A nanobody against a Hyphomicrobiales response regulator

The target is a response regulator from Hyphomicrobiales: MKRILVVEDEPLIAMEVESILEDGGHVVVGVARDADAAFAMAEREKPDAATMDIDLARKTSGLDAAERLYRRLGVRSVFVSSRIDARVIAAAADFEPLGFVSKPPWKTELLAALRKLE

The starting nanobody is: QVQLQESGGGLVQAGGSLRLSCAKSGRTSYFHPIGWFRQAPGKEREFVAAIHSSSDSTNYADSVKGRFTILRDKGMNTAYLQMNSLEPEDTAVYYCAALVMFDGDGRREEFWGQGTQVTVSS

The two are predicted to dock like this:
């Protein structure tokens, strides 16, 4: 069981991610719609990891949020993206990503990426 | 092919009530989840409410909490939005949207309805 922060501004996708994580035996500590909310929630709730929508505010914004969580709080992210290509993977490489999953996420992909915390 | 169809919109006086319906048709599967969004003229589309098909989990925008209730039929392809204490600011085109799952734990796909107009007069 891990404590997970969900960073996603599309409400239906956020609800589905919460459902997947809870079915996998994890606790969702919050849902953040933007980078500032994500950082504030992570600072308060001290999650084990985050799910991070790269498409959240634009690619740079989602990467900035993940970098801030990682460098400031030690929180690693599973990246959620509608497009996973070499540029996305390279841009996130310095933040110790837990994985990259498609959007909307498949249950098995998301839960498998989080197993790196074990 | 999945289609979502909204109904129940119309003109209502401030303080009044309306109930919107969203029916899924076409190739059958499960809702996962389903919700309502709205768009007023000149504004961005905003979230209103959603309900997850496998639980009673609901989520509401702050602007509608306590006034709107989202419901669904068990085993049916229909969701409802009960809107009470309507205000002129609730005037918008209301859209139904759902993530739909076709084969158990398979891929979820997002579908949108065409929209139904709600107009709240002073």

All structures and binding outcomes here are in silico predictions, judged by a model's score for the interface rather than measured.

The first mutant puts glycine in place of the binder's Ser54 and lysine in place of Arg107, numbering sequentially along each chain. Ser54 grazes target Ser19, and Arg107 rests against target Trp106. The score is essentially unchanged, so the starting design remains the incumbent. Gly54 makes no lasting contact, while Lys107 still meets Trp106, suggesting that either long side chain can cover the ring.

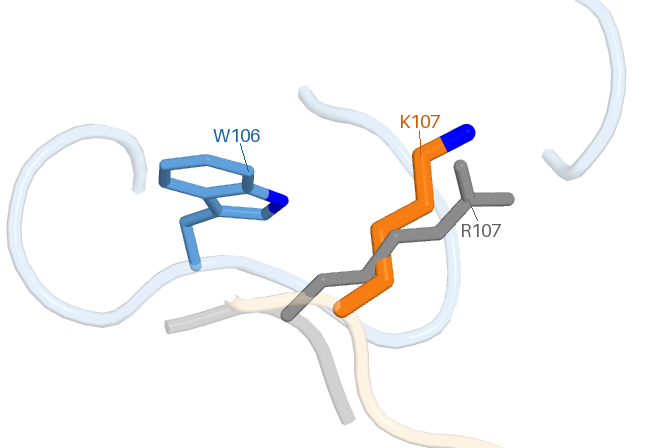
Lysine in place of Arg107 beside target Trp106, with the old side chain gray, the new one orange and the target blue. Throughout, dashed lines are the polar contacts of just the one model drawn; the text goes by what most predictions agree on, which may be fewer bonds.

The next mutant has serine in place of both Ala50 and Arg108, and alanine in place of the peripheral Ser54. Ala50 touches target Met15, while Arg108 lies against target Pro104 and forms a salt bridge with Glu16. It underperforms badly in silico. The model cannot place it with confidence; lost packing and charge pairing may both contribute.

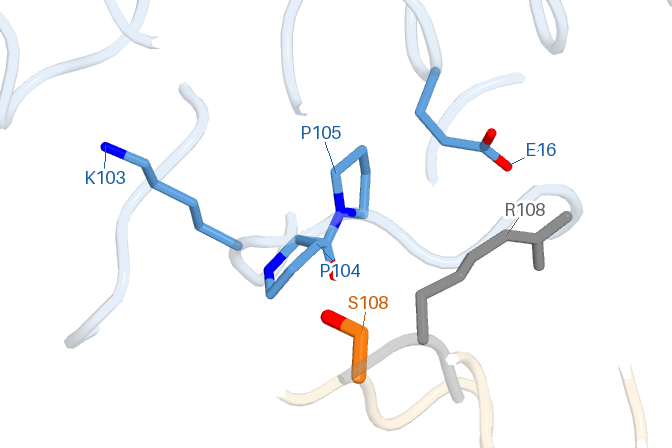
Serine in place of Arg108, overlaid on the incumbent's pose, with target Glu16, Lys103, Pro104 and Pro105.

Phenylalanine in place of Pro33 comes with methionine in place of His52. The proline contacts target Leu12 and Met15; the histidine touches Met15 and Ser19 and hydrogen-bonds to Glu16. The result is a far poorer predicted binder. No reliable complex emerges, perhaps because the phenyl ring crowds the target helix.

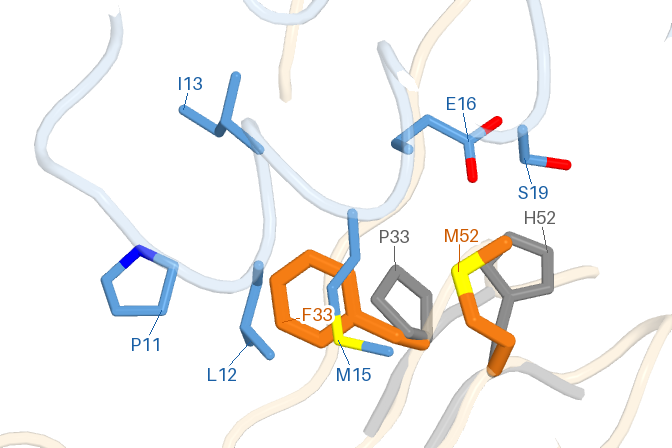
Phenylalanine at 33 and methionine at 52, overlaid on the incumbent's pose, with target Pro11, Leu12, Ile13, Met15, Glu16 and Ser19.

Another mutant carries serine in place of Gly35, which skims target Leu12, and valine in place of Ala50, which meets target Met15. By the model, it is much less likely to bind. Its orientation is uncertain, but both swaps enlarge small residues where room may be scarce.

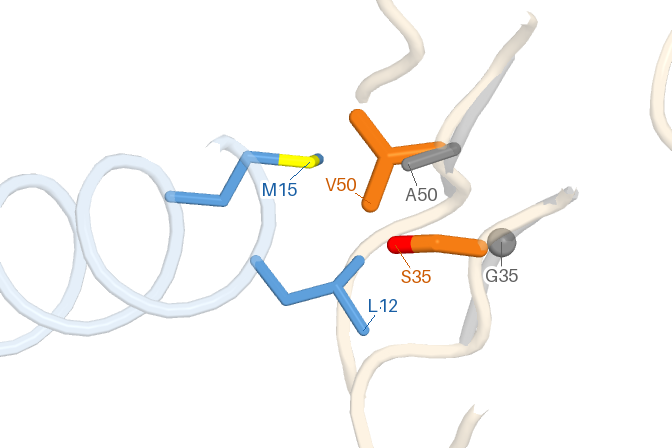
Serine at 35 and valine at 50, overlaid on the incumbent's pose, with target Leu12 and Met15.

Threonine in place of His52, a partner of target Glu16, accompanies valine in place of Ala97 and histidine in place of Leu99. Ala97 just reaches target Leu12, while Leu99 lies across Leu12, Ile13 and Glu16. This mutant is far inferior by the score. It finds no convincing fit, and a polar ring plausibly suits that aliphatic patch poorly.

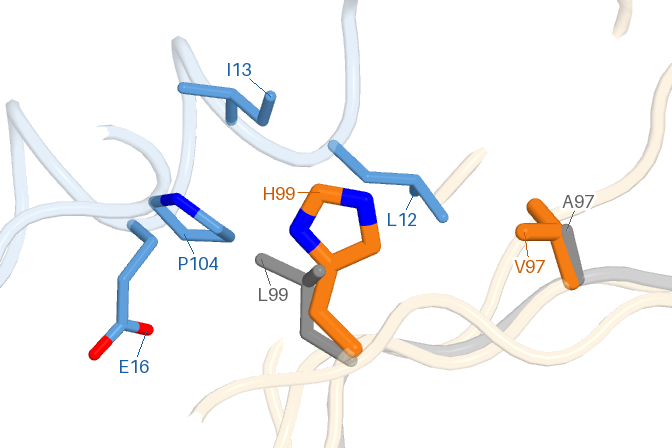
Histidine at 99 and valine at 97, overlaid on the incumbent's pose, with target Leu12, Ile13, Glu16 and Pro104.

Alanine in place of Leu99 is then combined with phenylalanine in place of Ile34 and methionine in place of Ala97. All three old residues meet target Leu12, the latter two only lightly. Predicted binding is much poorer. Without a dependable structure, a cavity at 99 cannot be distinguished from crowding by the larger residues.

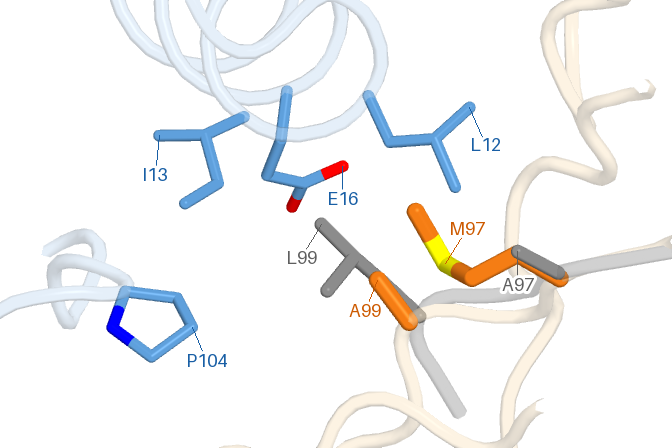
Alanine at 99 and methionine at 97, overlaid on the incumbent's pose, with target Leu12, Ile13, Glu16 and Pro104.

The seventh mutant has isoleucine in place of Pro33, which touches target Leu12 and Met15, and leucine in place of Arg108, the salt-bridge partner of target Glu16. It outperforms the incumbent in silico, and both swaps are carried forward. Ile33 lies against Met15 and Glu16, and Leu108 against Glu16 and Pro104, while binder His52 loses its packing against Met15. Nonpolar contact may compensate for the missing salt bridge, though neither swap can take sole credit.

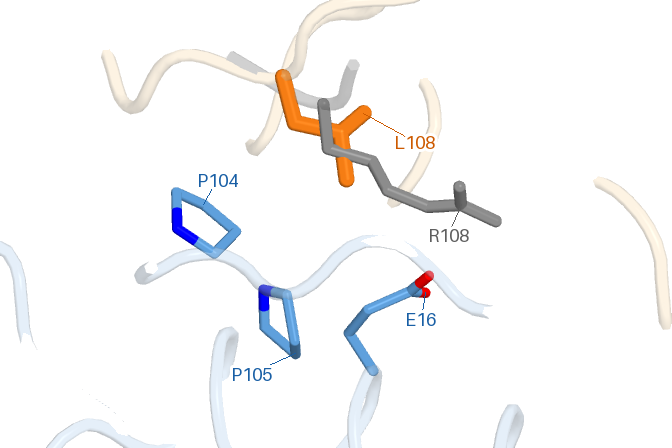
Leucine in place of Arg108, with target Glu16, Pro104 and Pro105.

On this new incumbent, serine goes in place of Gly35 and valine in place of Ile51, residues that brush target Leu12 and Met15 respectively. The pair proves greatly inferior by the score, with no trustworthy placement. Both mutants bearing Ser35 fare poorly, hinting that a side chain there is unwelcome.

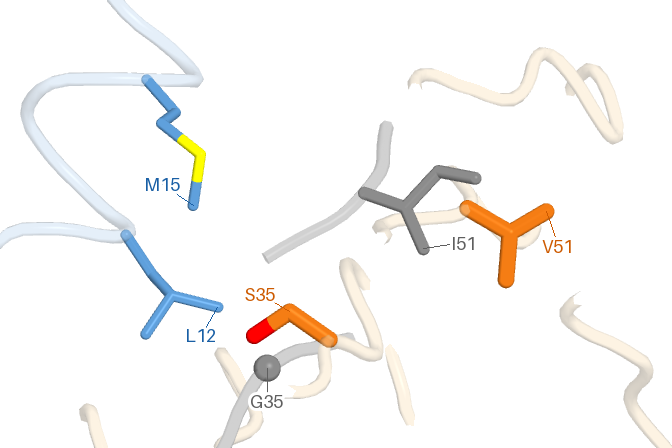
Serine at 35 and valine at 51, with target Leu12 and Met15.

Methionine in place of Gly35 joins phenylalanine in place of Asn59 and lysine in place of Glu110. Gly35 and Asn59 graze target Leu12 and Met15 respectively, and Glu110 sits near the like-charged target Glu10. The model finds binding far less likely and leaves the geometry unresolved. Any electrostatic relief from lysine may be outweighed by added bulk elsewhere.

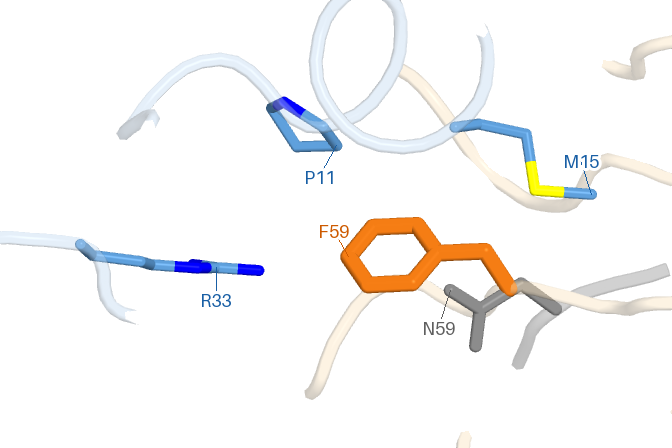
Phenylalanine in place of Asn59, with target Pro11, Met15 and Arg33.

Next comes alanine in place of His32, which hydrogen-bonds to target Glu16, with aspartate in place of Glu110, near target Glu10. In silico, this mutant underperforms severely. Its contacts are uncertain, but alanine cannot supply the side-chain hydrogen bond and aspartate retains the negative charge.

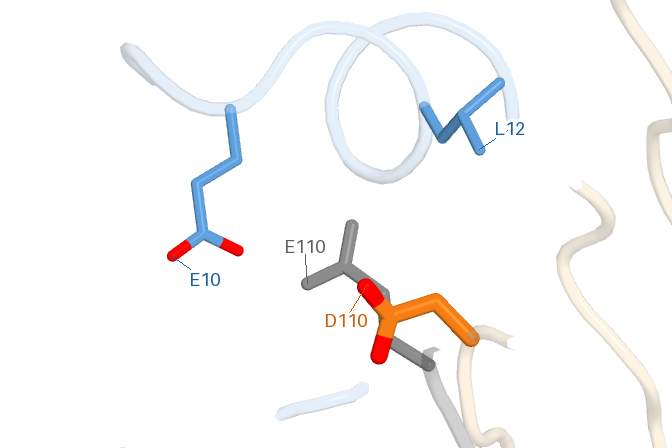
Aspartate in place of Glu110, with target Glu10 and Leu12.

A further mutant has threonine in place of Ile33, asparagine in place of His52 and glycine in place of Ser54. Ile33 covers target Met15 and Glu16, His52 engages Glu16 and Ser19, and Ser54 has no regular partner. It is a much poorer predicted binder. Thr33 touches target Leu12 and hydrogen-bonds to Glu16, while Asn52 only skims the helix and Gly54 stays free. Reduced nonpolar cover for Met15 is one possible cause.

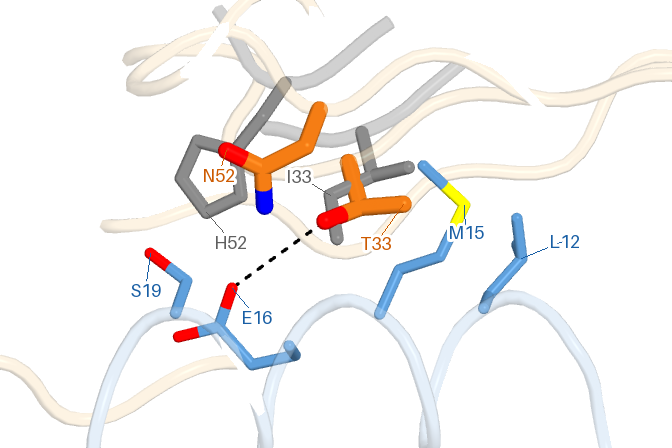
Threonine at 33 and asparagine at 52, with target Leu12, Met15, Glu16 and Ser19.

Glycine in place of Ala97, at the edge of target Leu12, is paired with serine in place of Leu108, which rests on target Glu16 and Pro104. By the score, the mutant is far inferior. As with the earlier Ser108 mutant, no firm arrangement appears; serine may be too short to span that surface.

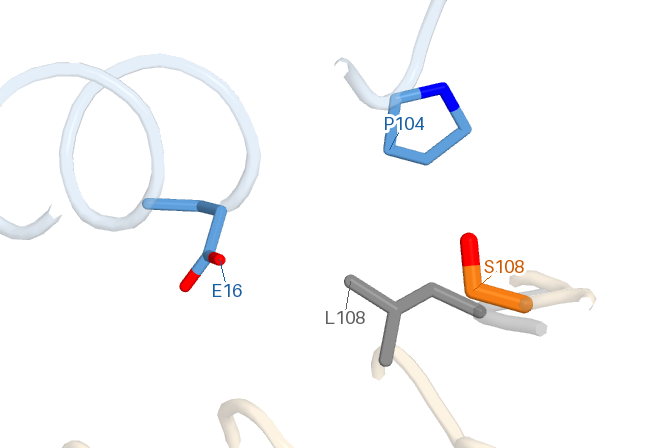
Serine in place of Leu108, overlaid on the incumbent's pose, with target Glu16 and Pro104.

Valine then stands in place of both Leu99, which contacts target Leu12 and Ile13, and Asp105, which brushes target Trp106. Binding becomes much less likely, by the model. No clear binding mode results, and the shorter valine at 99 may fail to reach leucine's partners.

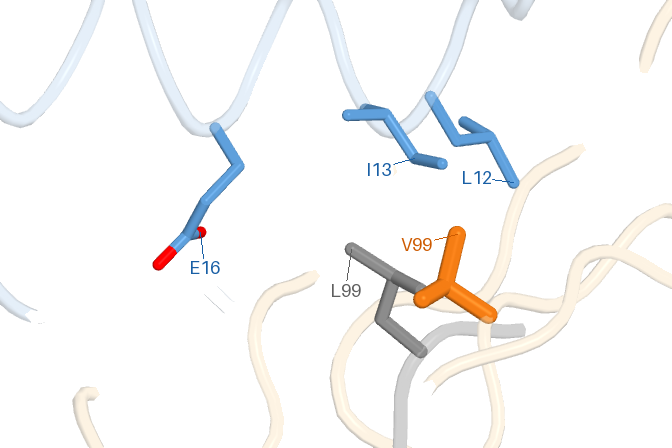
Valine in place of Leu99, with target Leu12, Ile13 and Glu16.

Methionine in place of Ala50 and valine in place of Ile51 alter two neighbours of target Met15, the first in closer contact. This mutant underperforms by a wide margin in silico. It cannot be positioned reliably, which would fit a shortage of space at 50.

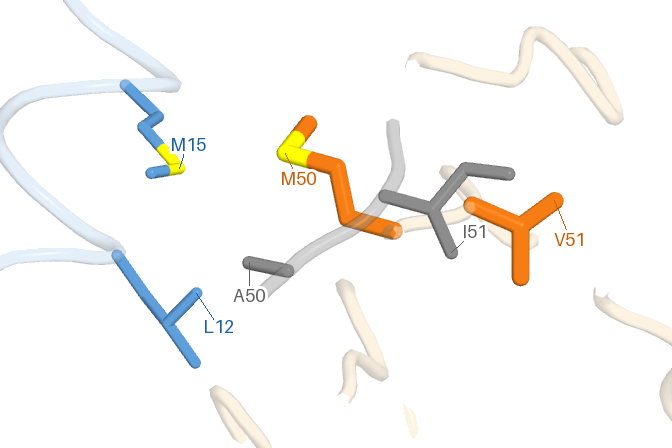
Methionine at 50 and valine at 51, with target Leu12 and Met15.

Isoleucine in place of Ala97 and arginine in place of Asp105 change light contacts with target Leu12 and Trp106 respectively. A far poorer predicted binder results. The model settles on no complex, and such faint original contacts do not explain the loss.

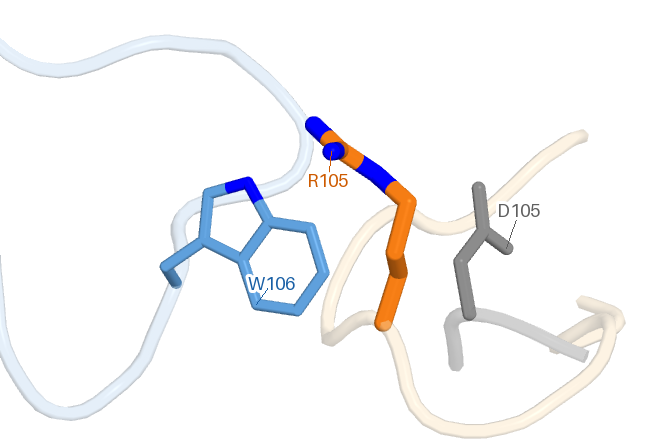
Arginine in place of Asp105, overlaid on the incumbent's pose, with target Trp106.

Valine in place of Ile34 comes with asparagine in place of His52 and lysine in place of Ser57. Ile34 now has no persistent contact, His52 engages target Glu16 and Ser19, and Ser57 grazes target Met15. The mutant is superior by the score and becomes the incumbent. Val34 stays clear of the target and Asn52 gives up the hydrogen bond, but Lys57 forms a salt bridge with target Glu22. That pairing is a plausible source of the gain, although no mutant isolates it.

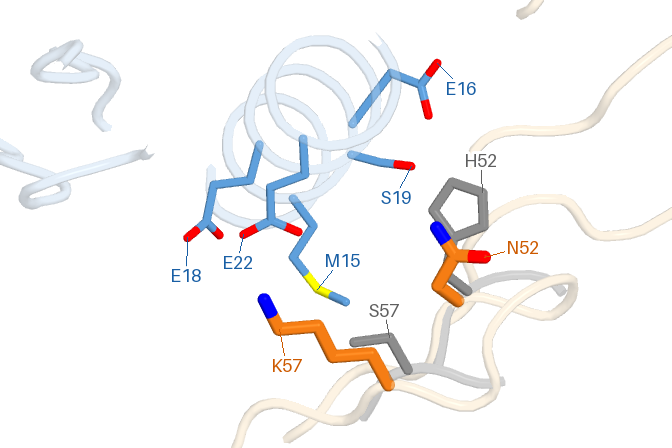
Asparagine at 52 and lysine at 57, with target Met15, Glu16, Glu18, Ser19 and Glu22.

This mutant is the best overall, carrying Ile33, Val34, Asn52, Lys57 and Leu108. It is a better predicted binder than the start, with an interface modelled at moderate confidence.

Its sequence is: QVQLQESGGGLVQAGGSLRLSCAKSGRTSYFHIVGWFRQAPGKEREFVAAINSSSDKTNYADSVKGRFTILRDKGMNTAYLQMNSLEPEDTAVYYCAALVMFDGDGRLEEFWGQGTQVTVSS

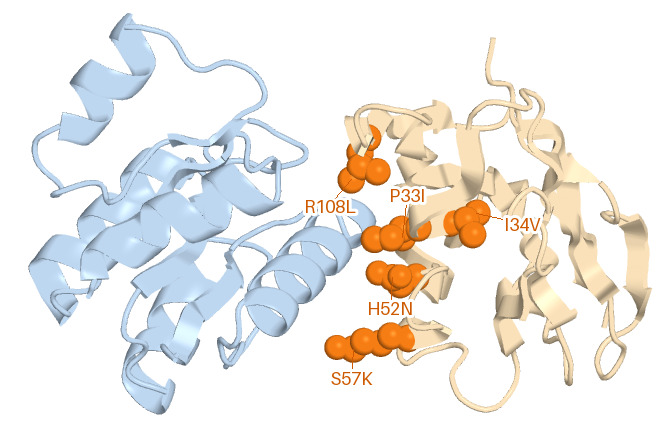
The final complex, with the target pale blue, the binder pale orange and side chains that differ from the start as orange spheres.

The predictions favor a binder that covers the target helix with closely fitted nonpolar side chains. Binder Phe37 and Phe47 meet target Pro11; Phe37, Ile33 and Leu99 surround target Leu12; Leu99 also reaches target Ile13; and Ile33 and Ala50 cover target Met15. Against the target's loop, long side chains appear suitable: leucine at 108 for Pro104, and arginine or lysine at 107 for Trp106. Polar partners complete the modelled interface, with binder His32 hydrogen-bonding to target Glu16, Lys57 pairing with target Glu22, and Glu44 with target Arg58. Glu16 does not seem to need its original bonds to positions 52 and 108.

The predictions argue against enlarging binder Gly35 or Ala50, replacing His32, Ala97 or Leu99, shortening 108 to serine, or putting phenylalanine or threonine at 33. Each of these swaps comes in combination with others, so each caution remains an inference.